# Substitutions in a minibinder against a Weeksellaceae helix-turn-helix protein

A phenylalanine flanked by two glutamines offered a conspicuous hydrophobic foothold on the target, an HTH cro/C1-type domain-containing protein from Weeksellaceae.

Target sequence: MYKWDIEELKFQIGKLIQLHRLKKNLSQFQLGNELNLSSNHVGRIERAETNPTIENLVKLCNFFEIDMLFLFTKLTDKELKKIEREIEDLQKEFKNKNKKKS

Starting binder, 91 residues with four helices: MSELNKLYEEMLREIYKEVQAKFPGLTWQQVNGIMFEVDNGPDPEDQEKVDKNEAKEYLEDFSPEEKDKIVNALLPKYKEMYKKLEEIRNQ

A model of the two together, with the target as the first chain:
Amino acid sequence: MYKWDIEELKFQIGKLIQLHRLKKNLSQFQLGNELNLSSNHVGRIERAETNPTIENLVKLCNFFEIDMLFLFTKLTDKELKKIEREIEDLQKEFKNKNKKKS
Amino acid sequence: MSELNKLYEEMLREIYKEVQAKFPGLTWQQVNGIMFEVDNGPDPEDQEKVDKNEAKEYLEDFSPEEKDKIVNALLPKYKEMYKKLEEIRNQ
């Protein structure tokens, strides 16, 4: 029988949102402004510190043009680690780009 | 881009001008990058999560003393910007 652990689901959703946000080159504050969400709310979702509402998920999925069902489709540990690595790479790229005079 | 994000960019540009006047080597990319790094919003609980050492990594061309001064000049201005934009969003 397929079962979710709520903390696993919150973690997966948070990482997927973080990945898509970073791909659009948006800060958490900028994403919140685009969706009329408070700035703290995006950060808490990404860090798995809150339960996102259905309304929040609709806004996020519509903005990122992702299927909401995908957020709830359990990824393997390998797939999730790949996503976490991609997040790290994007963050490193951004920091390196912004350390230097352009 | 939303109207709030347009105002956000204008306010951040003004913060850059104000602080750059005191620290002439500071670039827009560094101010913008630090904003991304410390972007935890206005709530006190989230502000305690700000890692000043991560912010200082954007300032590699400055002395340790100057890095501290620049970060301490930027963070209160970012906090004030957050509050103003949240007030506008809630209207």
């Amino acid at each position: 029988m397929y079962k979710w652990d709520i903390e696993e689901l919150k973690f997966q959703i948070g990482k997927l949102i973080q990945l898509h946000r970073l791909k659009k080159n948006l800060s958490q504050f900028q994403l919140g402004n685009e969706l009329n969400l408070s700035s703290n709310h995006v950060g808490r979702i990404e860090r798995a510190e809150t339960n996102p509402t259905i309304e929040n998920l609709v806004k996020l999925c519509n903005f990122f043009e992702i299927d909401m069902l995908f957020l709830f489709t359990k990824l393997t540990d390998k797939e999730l680690k790949k996503i976490e690595r991609e997040i790290e790479d994007l963050q490193k790229e951004f920091k390196n780009k912004n350390k230097k005079k352009s | 881009m939303s109207e709030l994000n347009k105002l956000y960019e204008e306010m951040l540009r003004e913060i850059y001008k104000e602080v750059q006047a005191k620290f002439p080597g500071l670039t827009w990319q560094q101010v913008n990058g630090i904003m991304f790094e410390v972007d935890n919003g206005p709530d006190p609980e989230d502000q305690e999560k700000v890692d000043k050492n991560e912010a200082k990594e954007y300032l590699e061309d400055f002395s340790p003393e100057e890095k501290d001064k620049i970060v301490n000049a930027l963070l209160p201005k970012y906090k004030e910007m957050y509050k103003k934009l949240e007030e506008i969003r809630n209207q």

That phenylalanine, target F29, lay against binder Y8, D39, Y82 and L85. Elsewhere, the binder met target F94, N98 and nearby lysines. Each variant was made from the best design so far, the incumbent, and compared with it. All structures and outcomes here were computed, and none was tested experimentally.

## T to E at position 27, E to W at position 54, R to H at position 89

This variant was a poorer predicted binder than the starting design. In helix 3, tryptophan gave up the salt bridge from E54 to target K95 and found no steady partner. In helix 4, the shorter H89 hydrogen-bonded to target N36 but no longer reached S38, while loop residue E27 still rested on target K101. The lost charge pair may have mattered, but it was not tested alone.

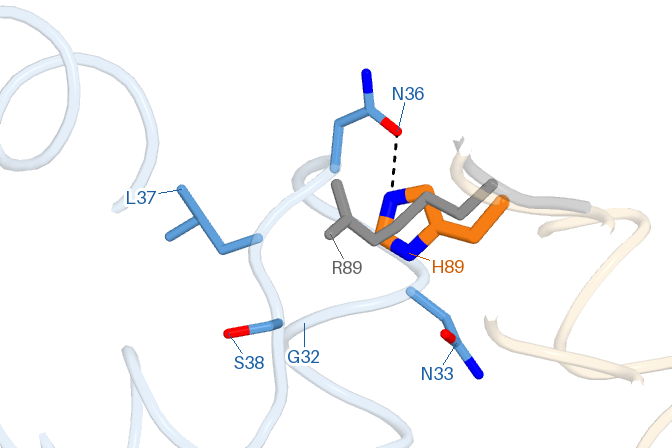
R to H at position 89 near target N36, L37 and S38, with the old side chain gray, the new one orange and target residues blue. These views use one predicted model apiece and draw its polar contacts as dashes; the text goes by what most predictions agree on, which may be fewer bonds.

## N to Q at position 5, G to L at position 41, Y to D at position 58

These substitutions made a far poorer predicted binder, with no reliable placement on the target. N5 in helix 1 had hydrogen-bonded to target Q30, N33 and E34, a network that a longer amide might not fit. Y58 in helix 3 had covered target F94, K95 and N98 with a ring that aspartate lacks. Leucine added bulk to a loop grazing target S39 and N40. Any of the three could have been responsible.

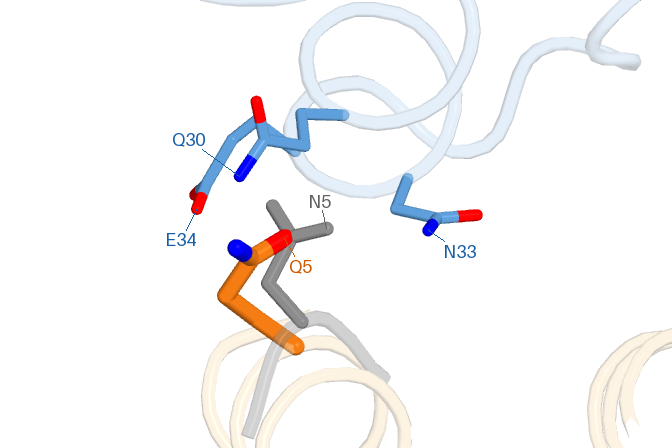
N to Q at position 5, overlaid on the incumbent's pose beside target Q30, N33 and E34.

## G to M at position 33

Methionine here gave a far poorer predicted binder. G33 in helix 2 had only brushed target F94 and N98, and the variant could not be confidently positioned. There was probably too little room for a long side chain.

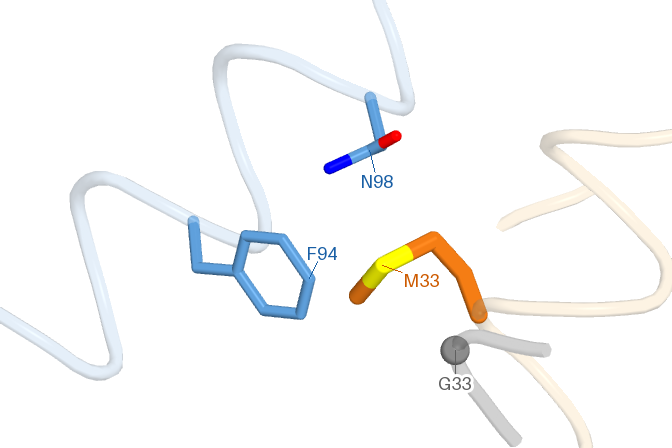
G to M at position 33, with target F94 and N98.

## G to T at position 33

With threonine instead, the design was a poorer predicted binder than the start. T33 packed against target F94 and N98 and hydrogen-bonded to N98, but binder Q30 and D39 lost their bonds to the target backbone at K99 and Q28, respectively. Both results at this position suggested that glycine allowed a close approach that larger residues disturbed.

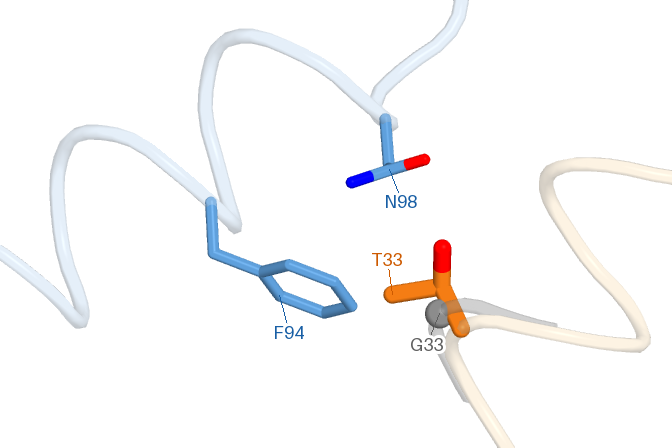
G to T at position 33, with target F94 and N98.

## D to G at position 39

Removing this helix 2 side chain produced a better predicted binder, which became the incumbent. The aspartate had hydrogen-bonded to target S27 and the backbone of Q28 and F29. Glycine instead bonded to target F29 backbone to backbone. Binder N40 gained a hydrogen bond to target R21 and packing against S27, and binder F36 reached target L22. Glycine probably let the helix settle closer while avoiding the cost of burying a charge.

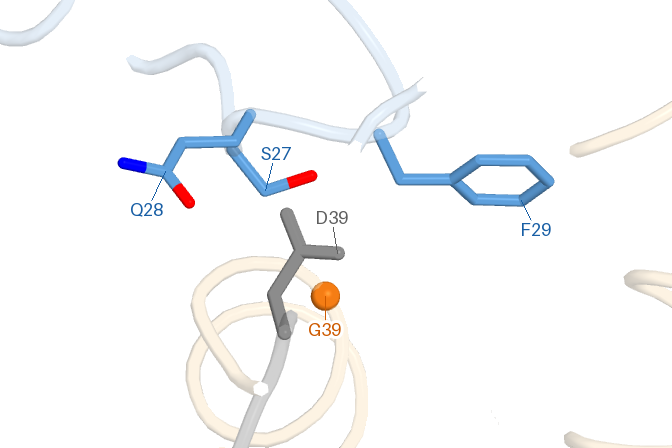
D to G at position 39, beside target S27, Q28 and F29.

## Q to E at position 30, L to A at position 59, R to K at position 89

The result was a far poorer predicted binder than the new incumbent, and no dependable complex emerged. Q30 in helix 2 had hydrogen-bonded to the target backbone at K99 and K100. Glutamate might seem suited to those lysines, but it cannot donate hydrogen bonds as an amide does. R89 had lain along target N36, L37 and S38, bonding to the L37 backbone, whereas loop residue L59 had scarcely met target K99. Their separate effects remained unknown.

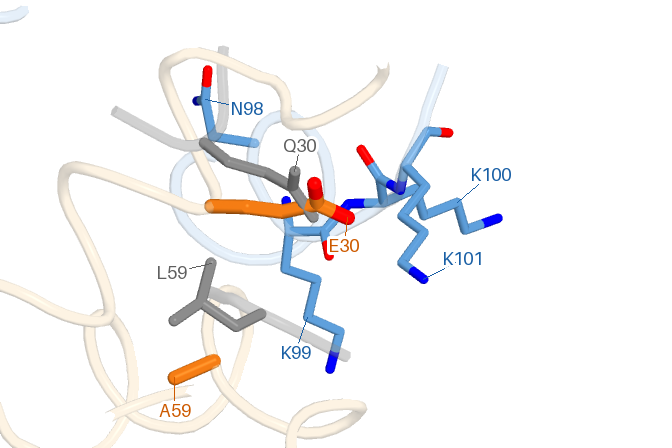
Q to E at position 30 and L to A at position 59, overlaid on the incumbent's pose near target N98 through K101.

## D to E at position 43, L to V at position 59, Y to E at position 82

This combination was also a far poorer predicted binder, lacking a convincing bound arrangement. Loop residue D43 had hydrogen-bonded to target S39 and N40, and an extra methylene could have misplaced its carboxylate. In helix 4, glutamate put a charge where Y82 had met the ring of target F29. Either seemed a likelier cause than the change at peripheral L59.

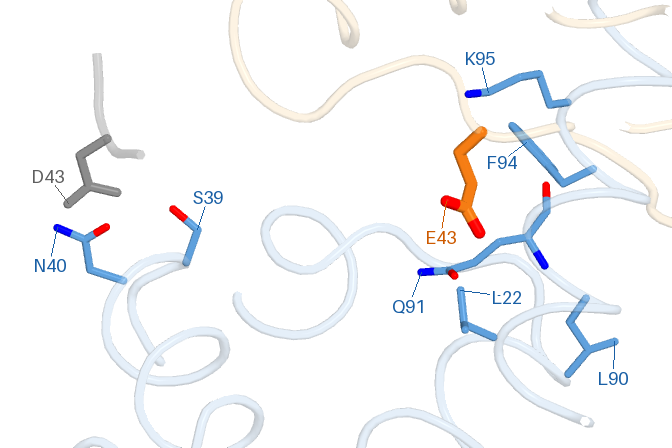
D to E at position 43, overlaid on the incumbent's pose, with target residues including S39 and N40.

## Q to E at position 20

Glutamate at this one position yielded a far poorer predicted binder that could not be placed reliably. Q20 in helix 1 had no persistent contact with the target, so the contacts did not explain the loss.

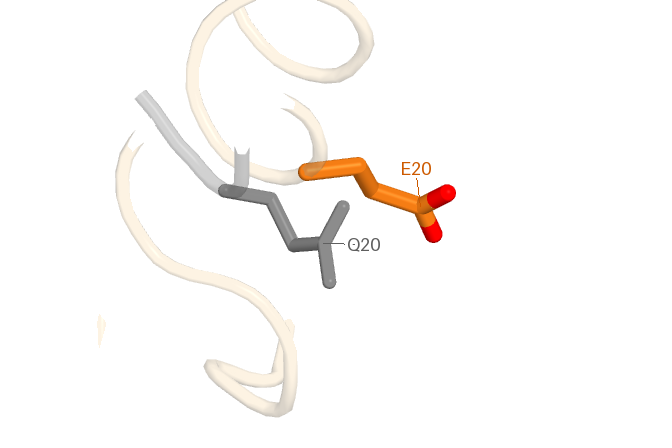
Q to E at position 20, overlaid on the incumbent's pose, with no target residue near enough to draw.

## M to K at position 1, N to Q at position 40, Y to D at position 58

Together these gave a far poorer predicted binder whose position on the target was uncertain. Terminal M1 had only skimmed target E34, but N40 in helix 2 had bonded to target R21 and the Q28 backbone, a geometry glutamine might not match. Aspartate at position 58 had now appeared in two large setbacks, which cast suspicion on losing the tyrosine without isolating it.

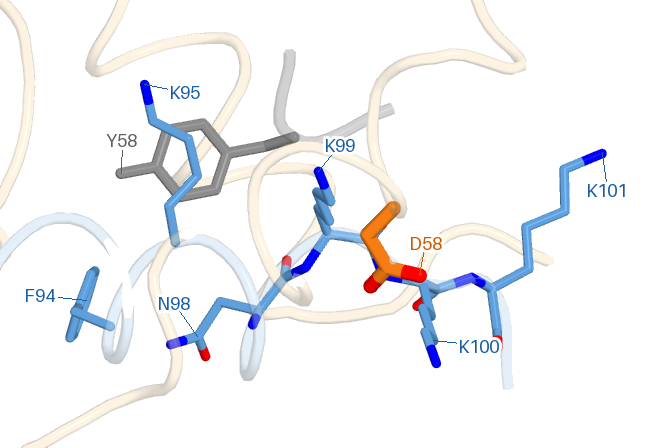
Y to D at position 58, overlaid on the incumbent's pose near target F94, K95 and N98.

## M to P at position 1, M to F at position 35, E to D at position 60

This variant was a better predicted binder, and all three substitutions joined G39 in the incumbent. Loop residue D60 kept the salt bridge to target K99, though not the packing and backbone hydrogen bond of E60. P1 hardly touched target E34, and F35 in helix 2, like the methionine, had no lasting target contact. Some packing also disappeared, including binder F36 against target L22 and binder Y58 against target F94. The contacts did not account for the gain, which might have arisen within the binder's fold.

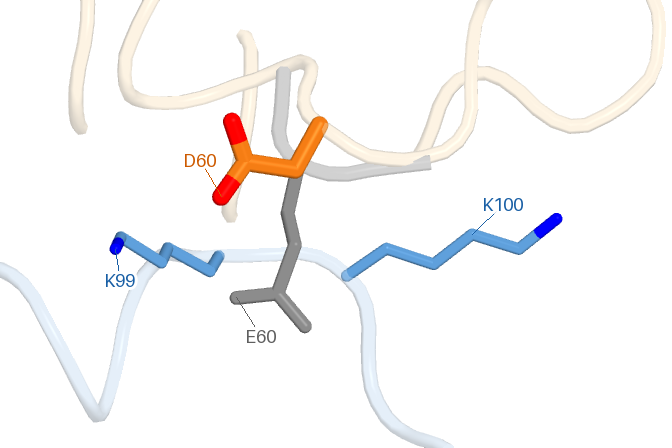
E to D at position 60, with target K99 and K100.

## Y to M at position 8

Replacing this helix 1 tyrosine made a far poorer predicted binder than the updated incumbent. Methionine still touched target F29 and Q30, and binder F36 regained target L22. However, binder G39 lost its bond to target F29, and binder N40 parted from target R21 and S27. The rigid ring may have maintained an alignment that flexible methionine could not.

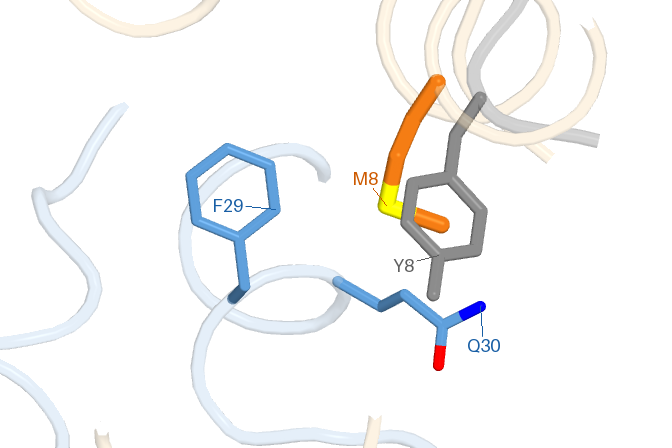
Y to M at position 8, against target F29 and Q30.

## E to K at position 10, Y to F at position 78, Y to H at position 82

A far poorer predicted binder resulted. In helix 4, H82 still packed against target F29, while F78 lost the tyrosine's faint contact with it. Position 10 in helix 1 had no steady target partner before or after. Although binder N40 gained packing on target Q28, it lost R21 and S27, and binder G39 again lost its backbone bond. The substitutions appeared to have unsettled helix 2 indirectly.

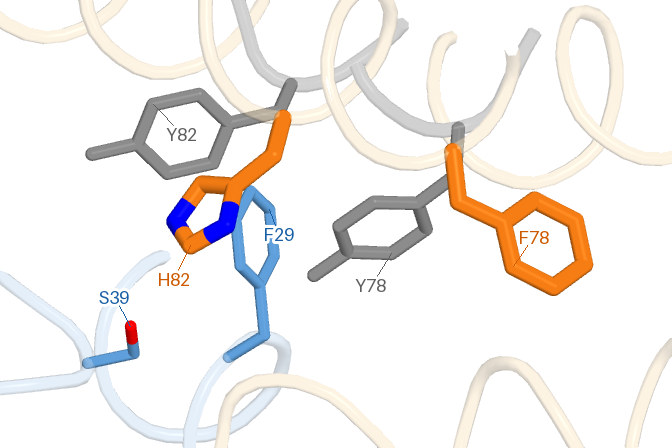
Y to H at position 82 and Y to F at position 78, with target F29 and S39.

## G to A at position 41, E to L at position 45, Y to F at position 78

This set was a poorer predicted binder. Loop positions 41 and 45 made no steady target contact in either form, and F78 again fell short of target F29. Binder Y58 recovered target F94, but binder N40 lost its bond to target R21. Both variants carrying F78 lacked that bond, hinting at a supporting role for the tyrosine hydroxyl.

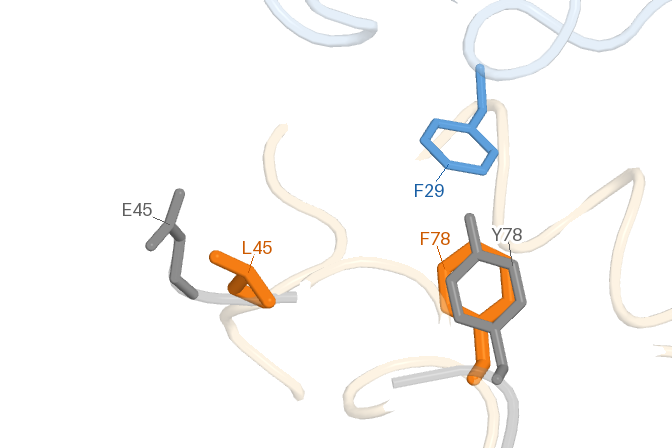
Y to F at position 78 and E to L at position 45, with target F29.

## G to D at position 39

Restoring aspartate gave a far poorer predicted binder. D39 hydrogen-bonded to target S27 and packed against S27 and F29, and binder F36 and E86 added packing on target L22 and F29, respectively. Yet the backbone-to-backbone bond was gone. Glycine had now been favored in both directions, suggesting that close backbone approach outweighed extra side-chain contacts.

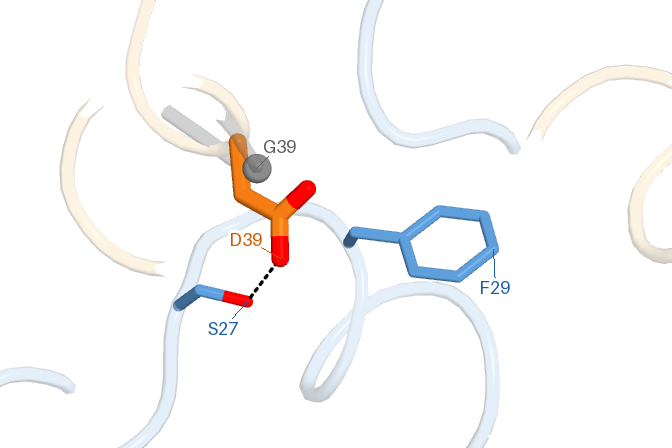
G to D at position 39, beside target S27 and F29.

## Q to N at position 29

Shortening this amide left predicted binding about the same, and the incumbent stayed. Binder N29 in helix 2 rested against target N98 just as glutamine had, so either length apparently sufficed.

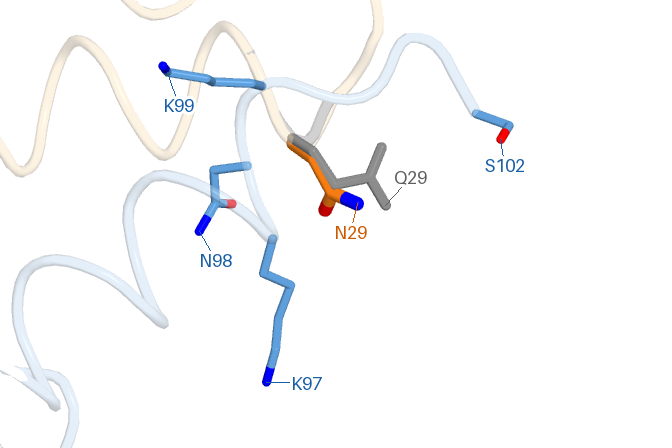
Q to N at position 29, near target K97, N98 and K99.

## Y to H at position 82

On its own, histidine made a comparable predicted binder and was not carried forward. Its ring preserved the packing against target F29. The earlier setback involving H82 therefore probably came from K10, F78 or the combination.

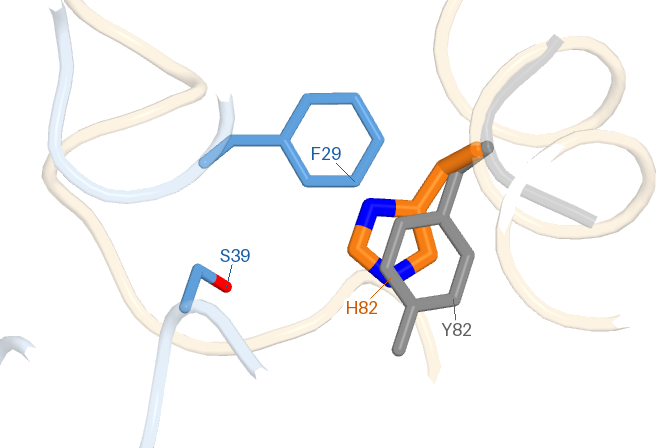
Y to H at position 82, with target F29 and S39.

## P to M at position 1, Q to E at position 20, N to M at position 32

The variant was a far poorer predicted binder, with no trustworthy placement. N32 in helix 2 had hydrogen-bonded to target N98, a role ill suited to methionine, while P1 had only grazed target E34. Because E20 alone had already caused a large loss, this result could not establish the importance of N32.

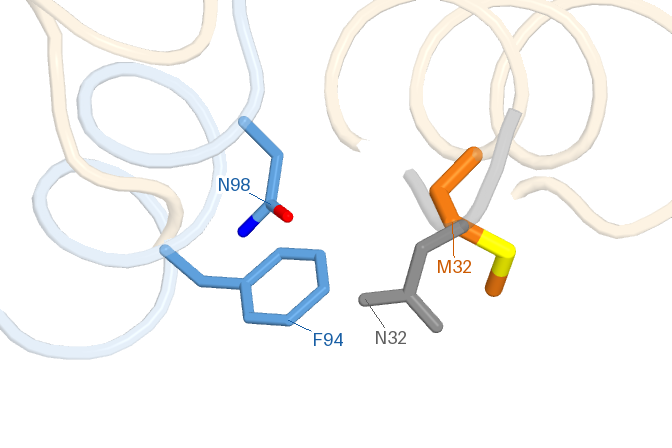
N to M at position 32, overlaid on the incumbent's pose beside target F94 and N98.

## The resulting design

The best design was a far better predicted binder than the start, with a confidently modelled interface. It carried D to G at position 39, M to P at position 1, M to F at position 35 and E to D at position 60.

Final sequence: PSELNKLYEEMLREIYKEVQAKFPGLTWQQVNGIFFEVGNGPDPEDQEKVDKNEAKEYLDDFSPEEKDKIVNALLPKYKEMYKKLEEIRNQ

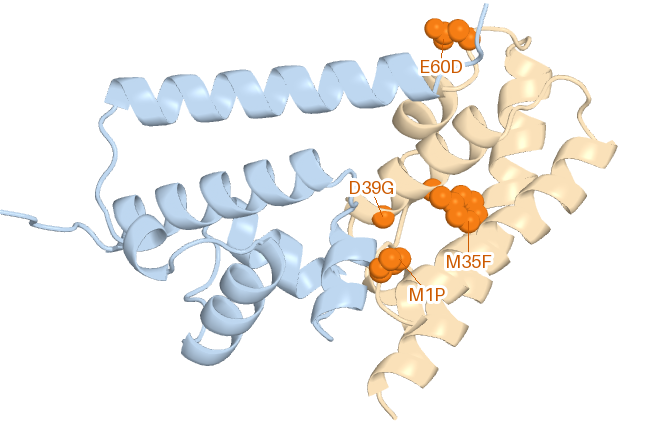
The final complex, with the target pale blue, the binder pale orange and side chains that differ from the start as orange spheres.

## What the target wanted from a binder

Around target F29, the predictions favored glycine at binder position 39, tyrosine at 8 and a ring, tyrosine or histidine, at 82, alongside hydrophobic L85. Near target F94 and N98, they favored glycine at binder position 33 and accepted either amide at 29, with binder F36 and Y58 supplying aromatic packing.

Polar contacts completed the modelled interface, although these were not tested singly. Binder N5 bonded to target Q30, N33 and E34, binder N40 to target R21, and binder D43 and D46 to target N40. Binder R89 lay along the target's N36 to S38 loop, and the binder's acidic E57, D60 and D61 paired with target K95, K99 and K100.

The predictions argued most directly against aspartate at binder position 39, added bulk at 33, methionine at 8 and glutamate at 20. Acidic residues at 58 or 82 and phenylalanine at 78 also looked unfavorable, but only on the evidence of combined substitutions.